Fitting a minibinder to a DUF4296 domain

How can a small protein grip a surface that mixes oily side chains with charged ones? Burying nonpolar groups is favorable, but burying a charge without a partner is costly. This mostly helical site, on a DUF4296 domain-containing protein from the Bacteroidota/Chlorobiota group, presents both kinds. All structures and binding effects described here are computed, not measured.

Target sequence: MLRRLTQISLATSLAVSLALVGCSDGDVPDERLVATYADVILIRESMNDTLLVQHKVDSVLTAHSYVREDFEKDLRSMGTNPKLFKSFYDSVSVKLSLMRDTTSP

Starting binder, 92 residues: SRELLRELGEEIREEAREGGDPLSPLEYALKANYRYQERVLEDEAEDEDEDEDEAEERALRAARAFWDIDFDVIDDPSVDVEEFIERIVAAV

The two are predicted to dock like this:
Amino acid sequence: MLRRLTQISLATSLAVSLALVGCSDGDVPDERLVATYADVILIRESMNDTLLVQHKVDSVLTAHSYVREDFEKDLRSMGTNPKLFKSFYDSVSVKLSLMRDTTSP
Amino acid sequence: SRELLRELGEEIREEAREGGDPLSPLEYALKANYRYQERVLEDEAEDEDEDEDEAEERALRAARAFWDIDFDVIDDPSVDVEEFIERIVAAV
């Protein structure tokens, strides 16, 4: 019973946060975009095989529900505001640090 | 300016060599673009106190050029950091 109430409260809080963030144009990048770009960086860091990289990048985009054209459009929108770009850079950097720390002993 | 971006690219490469941690070309380009925008906004404030609109536009132009080139190389592993930076410099 308590776990259901907690899950409902968490889901409601998440939905409210998404609504507030998803419409914010100025200072907060989309978490989906941040996560997708961070994954692409790691693919490019780890591989030199063109076909494998292309397949892996396509897989990451699909996993985040991106068509390549939409992904590029969202990335380009980061160039419309220097504060937004800074936030995007900071968010990607944090994401990469977390991903790399989980692979460190 | 183009020279500033080239200098920032060299600084970032030198930091990576000294730290022993290689960065991917996209991560280098992202950091270089960020440092370029930051430096342009700071330098223009020093040169002309009321020139924020022009500095912001120059920073936004660099960000747009960065993404245009990034799309070309996002899945092309043959493009290294030096070539990526030079492509951005040529576009800015």

Every replacement is made in the binder. Each design is compared with the working design, the best so far, and its replacements are kept only if it does better.

The binder's loop residue S24 rests against target E45. Its E27 lies near that same acid, touches target L96 and forms a salt bridge with target R100. Would S24T/E27L impair recognition? Yes, recognition is predicted to suffer, and no reliable pose emerges. Leucine cannot pair with arginine, a plausible cost, though the threonine may contribute.

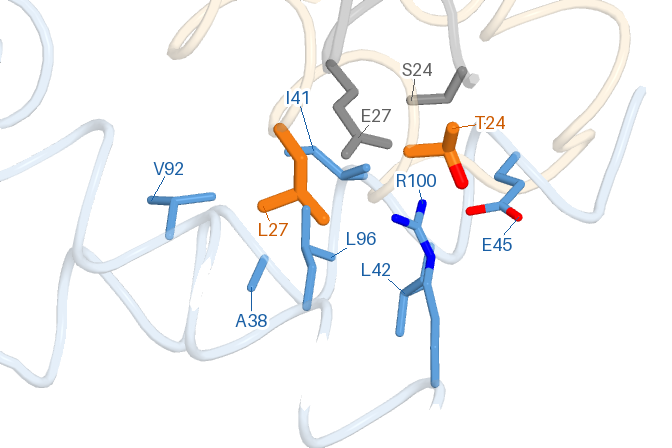
E27L and S24T laid onto the earlier pose near target E45, L96 and R100, with old side chains gray, new ones orange and target residues blue. Only one of the repeated predictions is pictured each time, with dashes for its possible hydrogen bonds; a bond that most other predictions lack is treated as absent in the text.

Binder Y34 lies against target K86 and Y89, and binder D68 pairs with target R76. Binder W67 spans target Y37, L75, R76, M78, F85 and F88, and hydrogen-bonds to the L75 backbone. Does Y34Q/W67V/D68Y lose affinity? Yes, the predicted loss is large, and the binder finds no convincing placement. Two aromatic surfaces and a salt bridge go together, so the blame cannot be divided.

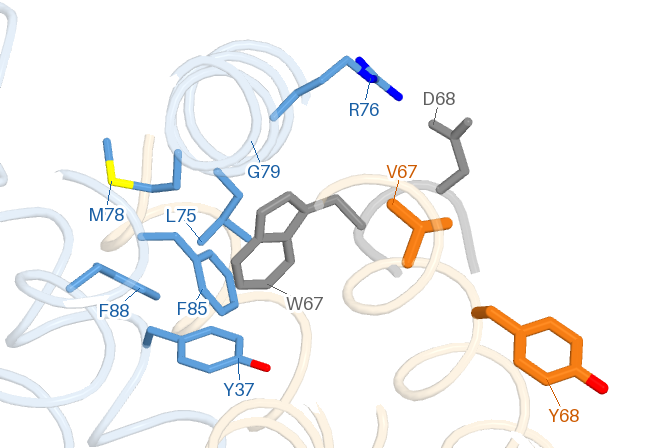
W67V and D68Y laid onto the earlier pose near target Y37, L75, R76 and F85.

In the binder's loops, E48 has no steady contact with the target, while I74 sits on target V40 and F71. Where does E48P/I74M land relative to the working design? Above it, by prediction, so both replacements are kept. M74 retains the contact with target F71, and binder L26 gains target I41. Flexible methionine may settle more easily, or proline may stiffen its loop, but the contacts do not decide it.

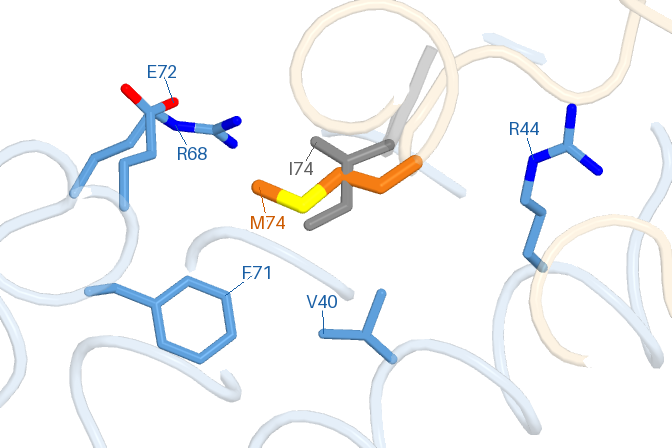
I74M beside target V40, R44 and F71.

Binder P25 grazes target R44. Binder D75 touches target Q54 and V57 and forms a salt bridge with target R68. Would P25E/D75I be a step backward? Yes, modelled binding worsens sharply, leaving no dependable pose. Isoleucine cannot balance the arginine's charge, and losing proline may also loosen the start of the binder's second helix.

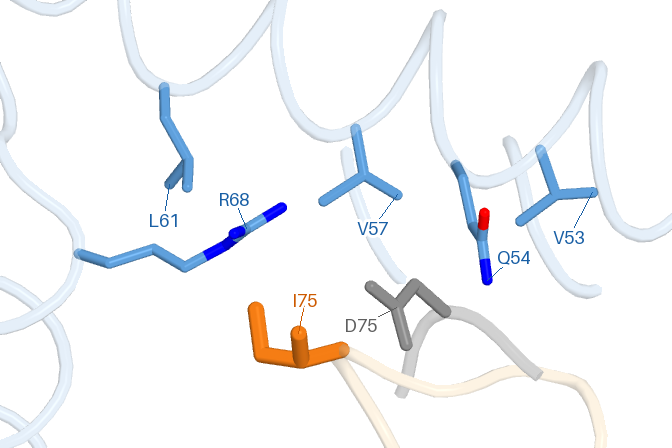
D75I near target Q54, V57 and R68.

Binder L26 now lies across target V40, I41 and R44. Is it true that L26Q would outperform the working design? It is, according to the prediction, and Q26 is carried forward. Glutamine gives up target V40, keeps the other two contacts and adds a hydrogen bond to R44. This lone replacement suggests that leucine's bulk is unnecessary beside the arginine, where a polar group can find a partner.

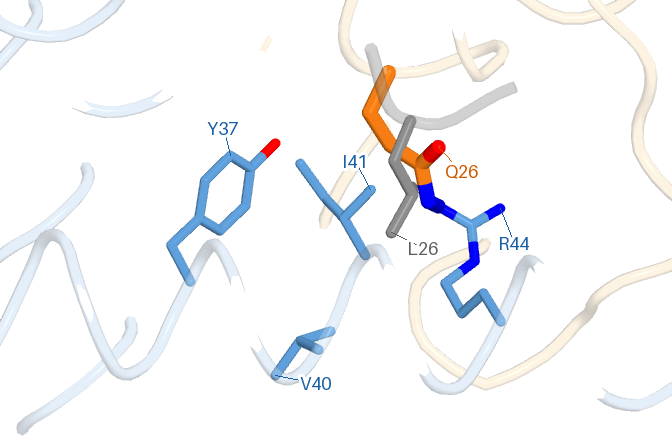
L26Q beside target V40, I41 and R44.

Binder Q26 holds that hydrogen bond, A59 has no steady partner, and the binder's F71 covers target E72, L75 and R76. What does Q26P/A59I/F71L do to binding? Predicted binding is enhanced, and all three stay. P26 still touches target R44, I59 reaches target P82, and L71 keeps target E72 and R76. Binder Q37 also gains a hydrogen bond to the backbone of target P82. The glutamine bond at 26 is evidently dispensable. Better packing around P82 may help, as may proline near a helix start, but none is tested alone.

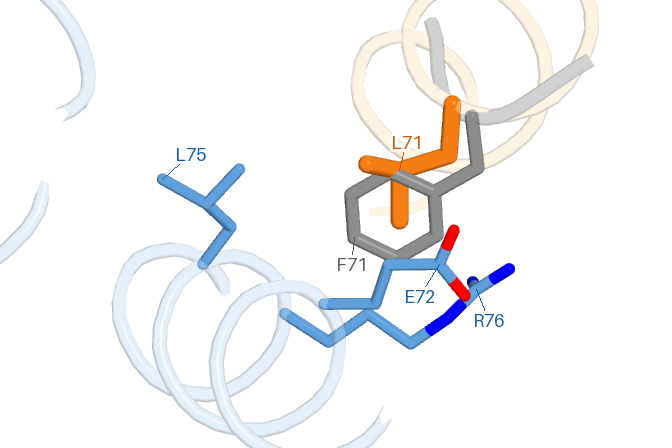
F71L beside target E72, L75 and R76.

Binder P22 only brushes target R100, while W67 still spreads from target Y37 to F88 and bonds to the L75 backbone. Would P22V/W67M impair recognition? Yes, severely, in the prediction. V22 hardly reaches the target. M67 keeps much of the packing but loses target Y37 and the hydrogen bond. Those losses may matter with the neighboring residues unchanged, though the loop replacement could share the blame.

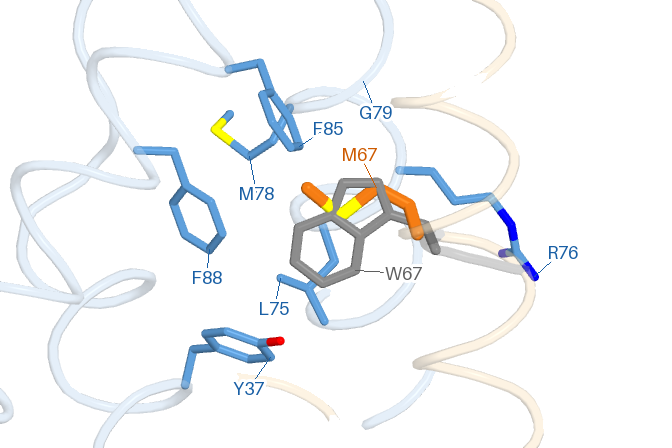
W67M among target Y37, L75, M78, F85 and F88.

Binder Y34 still rests on target K86 and Y89. Binder M74 touches target V40, R44 and F71, and its backbone hydrogen-bonds to R44. Does Y34F/M74P lose affinity? Yes, computed affinity falls steeply, with no trustworthy pose. Proline may bend the loop away from the arginine, while phenylalanine lacks tyrosine's hydroxyl. Either could be responsible.

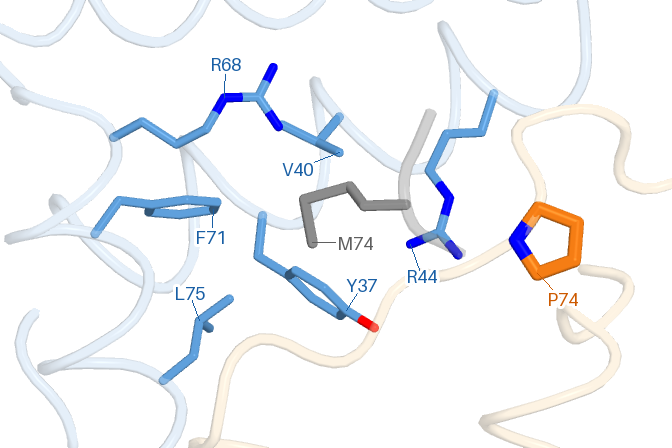
M74P laid onto the earlier pose near target V40, R44 and F71.

Binder D70 hydrogen-bonds to target Y37 and pairs with target R44, close to where M74 meets target V40 and F71. Where does D70F/M74I land? Below the working design, as modelled. F70 trades its polar bonds for packing on target Y37, V40 and L75, while I74 keeps the backbone bond and adds target V57. Binder Q37 loses its hydrogen bond, so the bulky ring may be shifting the fit. The return to isoleucine also undoes part of an earlier gain.

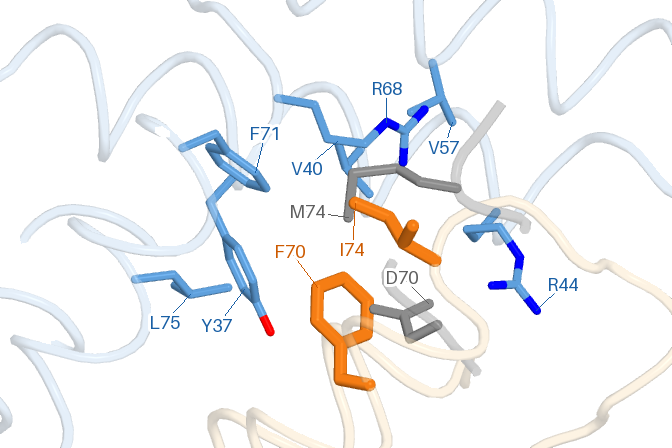
M74I and D70F near target Y37, V40, R44, F71 and L75.

Binder S24 now just skims target I41 and E45, and Y34 remains against target K86 and Y89. Would S24L/Y34R be a step backward? Yes, a large one in the prediction, and no clear pose survives. Arginine would put a positive charge beside the target's lysine and remove an aromatic contact, while leucine may crowd the loop.

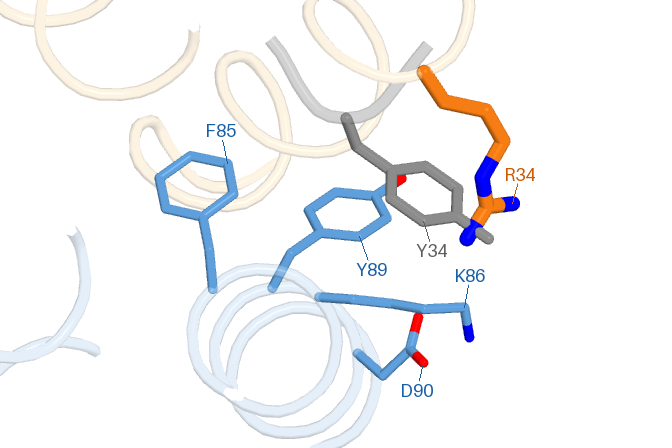
Y34R laid onto the earlier pose near target K86 and Y89.

Binder A63 touches target F85, and D75 touches target Q54 while pairing with R68. Is it true that A63S/D75L would outperform the working design? No, it is predicted to underperform. S63 gains a hydrogen bond to the backbone of target G79, but L75 on the binder merely leans on the arginine. Nonpolar contact seems a poor substitute for that charge pair, although serine may carry its own cost.

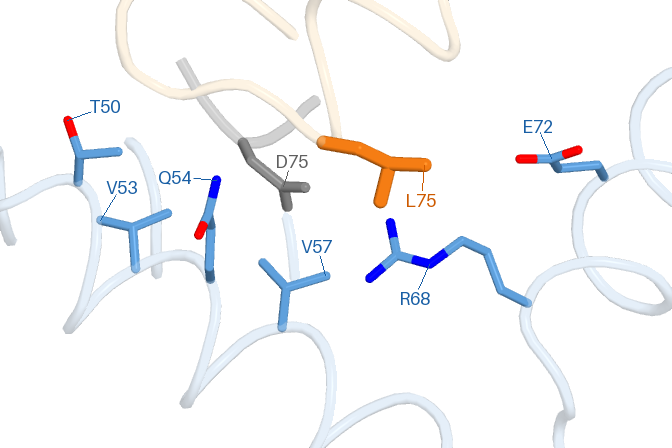
D75L near target Q54, V57 and R68.

Binder E27 touches target I41 and L96 and bridges to R100, despite the nearby acid E45. Binder D75 bridges to target R68. What does E27R/D75N do to binding? Predicted binding is greatly reduced. R27 pairs with target E45 but brings a like charge close to R100, and N75 keeps only target Q54. The new salt bridges, including one from binder D21 to target R100, apparently cannot repay the two lost.

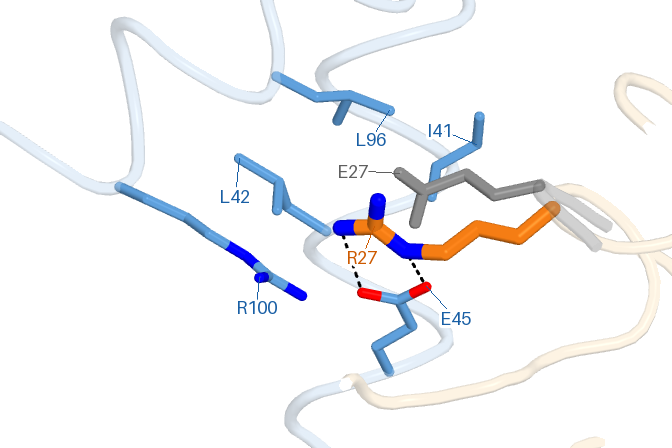
E27R near target E45, L96 and R100.

Binder N33 lies on target F85, and W67 retains its broad patch and its bond to the backbone of target L75. Would N33M/W67L impair recognition? Yes, the model has it weakening. M33 stays on target F85. L67 touches target L75, R76, M78 and F85, but gives up Y37, F88 and the hydrogen bond. The smaller side chain may fit less well in these surroundings, though methionine's share is unknown.

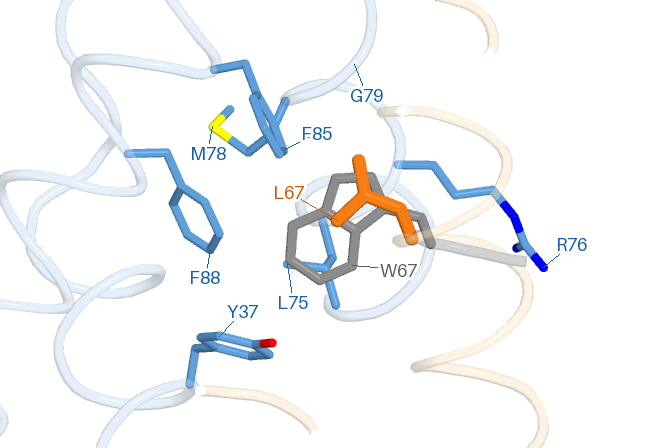
W67L among target Y37, L75, R76, M78 and F85.

Binder Q37 touches target P82 and hydrogen-bonds to its backbone, while binder F84 scarcely reaches target R44. Does Q37A/F84L lose affinity? No, predicted affinity is about the same, and the working design stands. A37 touches target K86, and L84 has no steady contact. The glutamine's bond seems to add little, perhaps because water can serve as well.

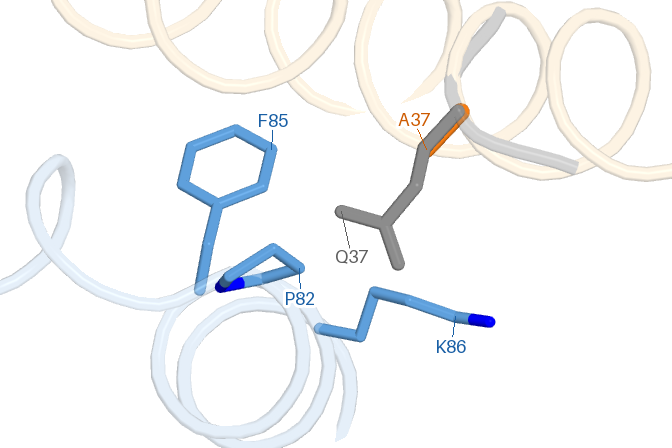
Q37A near target P82, F85 and K86.

Binder W67 and D70 both meet target Y37, the first by packing and the second by a hydrogen bond, and D70 also pairs with target R44. Where does W67L/D70L land? Above the working design in the prediction, so both leucines are adopted. L67 sits on target L75 and R76, L70 covers Y37, and binder S24 and P25 close on target R44. Since W67L accompanied a loss earlier, context seems to matter. Leucine at 70 may supply the nonpolar cover for Y37 that the smaller residue at 67 gives up.

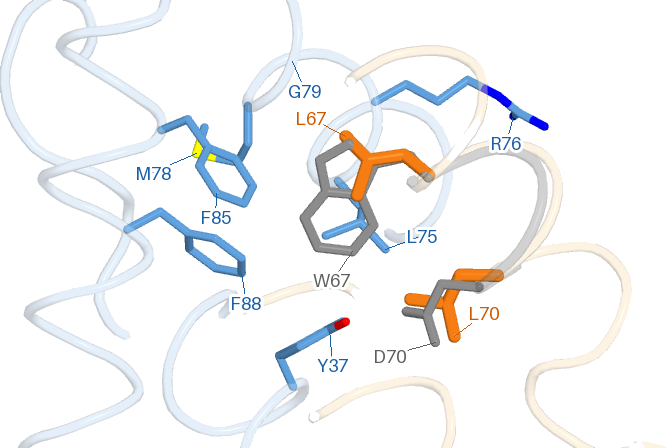
W67L and D70L near target Y37, L75 and R76.

Binder I12 makes no steady contact with the target, whereas L60 rests on target T80 and P82. Would I12V/L60E be a step backward? Yes, computed binding worsens greatly. V12 stays out of the interface, and E60 keeps T80 but loses P82. A charged group probably suits the proline ring poorly, and the valine could affect the binder's own fold.

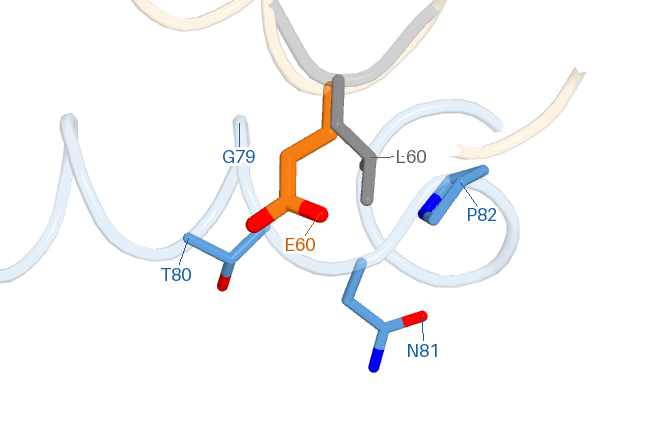
L60E near target T80 and P82.

Binder K31 makes only glancing contact with target Y89, and A63 now sits against target G79. Is it true that K31R/A63S would outperform the working design? No, it is expected to bind less well. R31 settles on Y89 and S63 hydrogen-bonds to the G79 backbone, but binder L67 loses target R76. Both designs with S63 fall back, hinting that its hydroxyl costs more to accommodate than the bond returns.

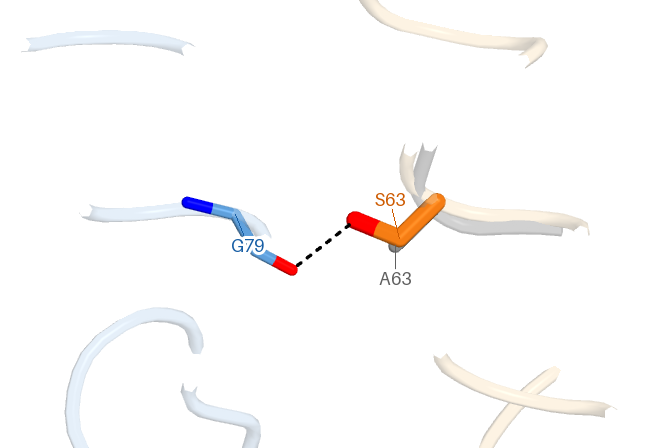
A63S beside target G79.

Binder D21 lies at the edge of contact with target R100, and L60 covers target T80 and P82. What does D21E/L60E do to binding? Modelled binding is reduced. The longer E21 forms a salt bridge with R100, but E60 again lets go of P82. The repeat, with a different companion replacement, strengthens the case for a nonpolar residue at 60.

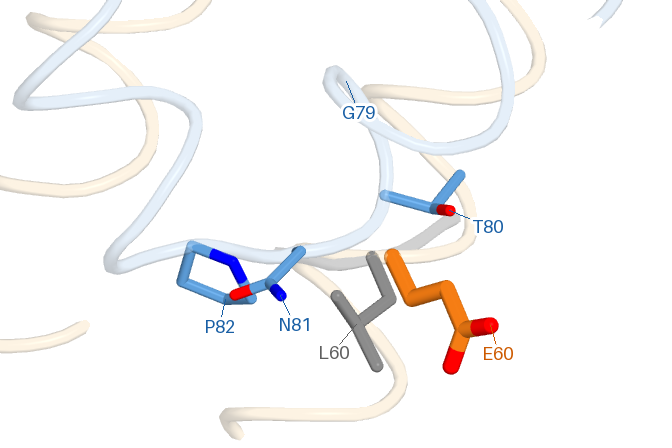
L60E beside target G79, T80, N81 and P82.

Binder L70 rests on target Y37. Would L70Y impair recognition? Yes, the predicted impairment is large. Tyrosine keeps Y37 and adds target L75, while binder P26 loses target V40. This replacement stands alone, and with the earlier phenylalanine it suggests that an aromatic ring is too bulky or rigid here.

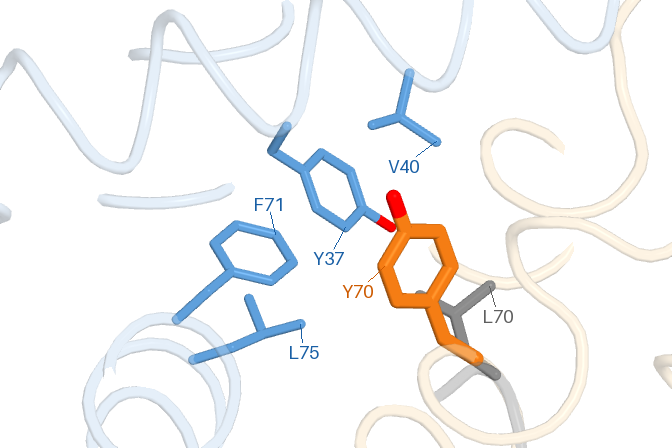
L70Y among target Y37, V40, F71 and L75.

The best design overall is the one that introduces W67L/D70L. It carries L26P/E48P/A59I/W67L/D70L/F71L/I74M relative to the start, and is predicted to bind far better, with a confidently modelled interface.

Final binder: SRELLRELGEEIREEAREGGDPLSPPEYALKANYRYQERVLEDEAEDPDEDEDEAEERILRAARAFLDILLDVMDDPSVDVEEFIERIVAAV

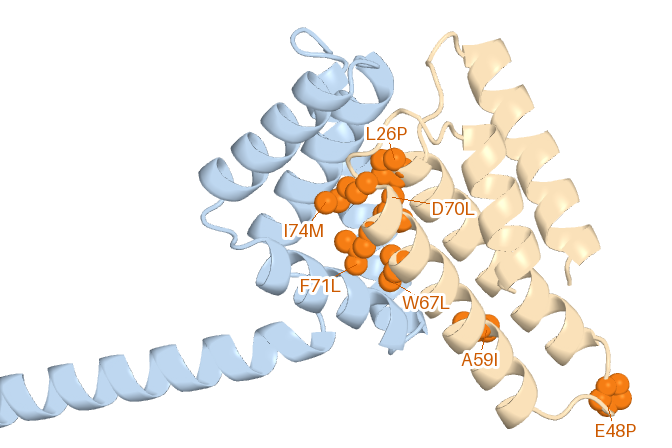
The final complex, with the target pale blue, the binder pale orange and side chains that differ from the start as orange spheres.

What does this target want? The predictions favor moderately sized nonpolar side chains across the middle of the site. Leucines at binder positions 67, 70 and 71 cover target Y37, L75 and R76, binder L30 meets the aromatic patch that includes target F88 and Y89, and binder I59 and L60 lie on target P82. They also favor proline at 26, tyrosine at 34, alanine at 63 and methionine at 74, though these preferences rest on combined replacements.

Around that center, the favored design keeps acids facing the target's arginines: E27 with R100, D75 with R68, and D68 with R76. The backbone at binder positions 73, 74, 76 and 79 hydrogen-bonds to target R44, so that stretch probably needs to keep its shape.

The predictions argue against an aromatic ring at 70, an acid at 60, proline at 74, loss of the acids at 27 or 75, and shrinking position 67 without leucine at 70. Added hydrogen bonds and salt bridges do not reliably improve modelled binding when the surrounding fit suffers.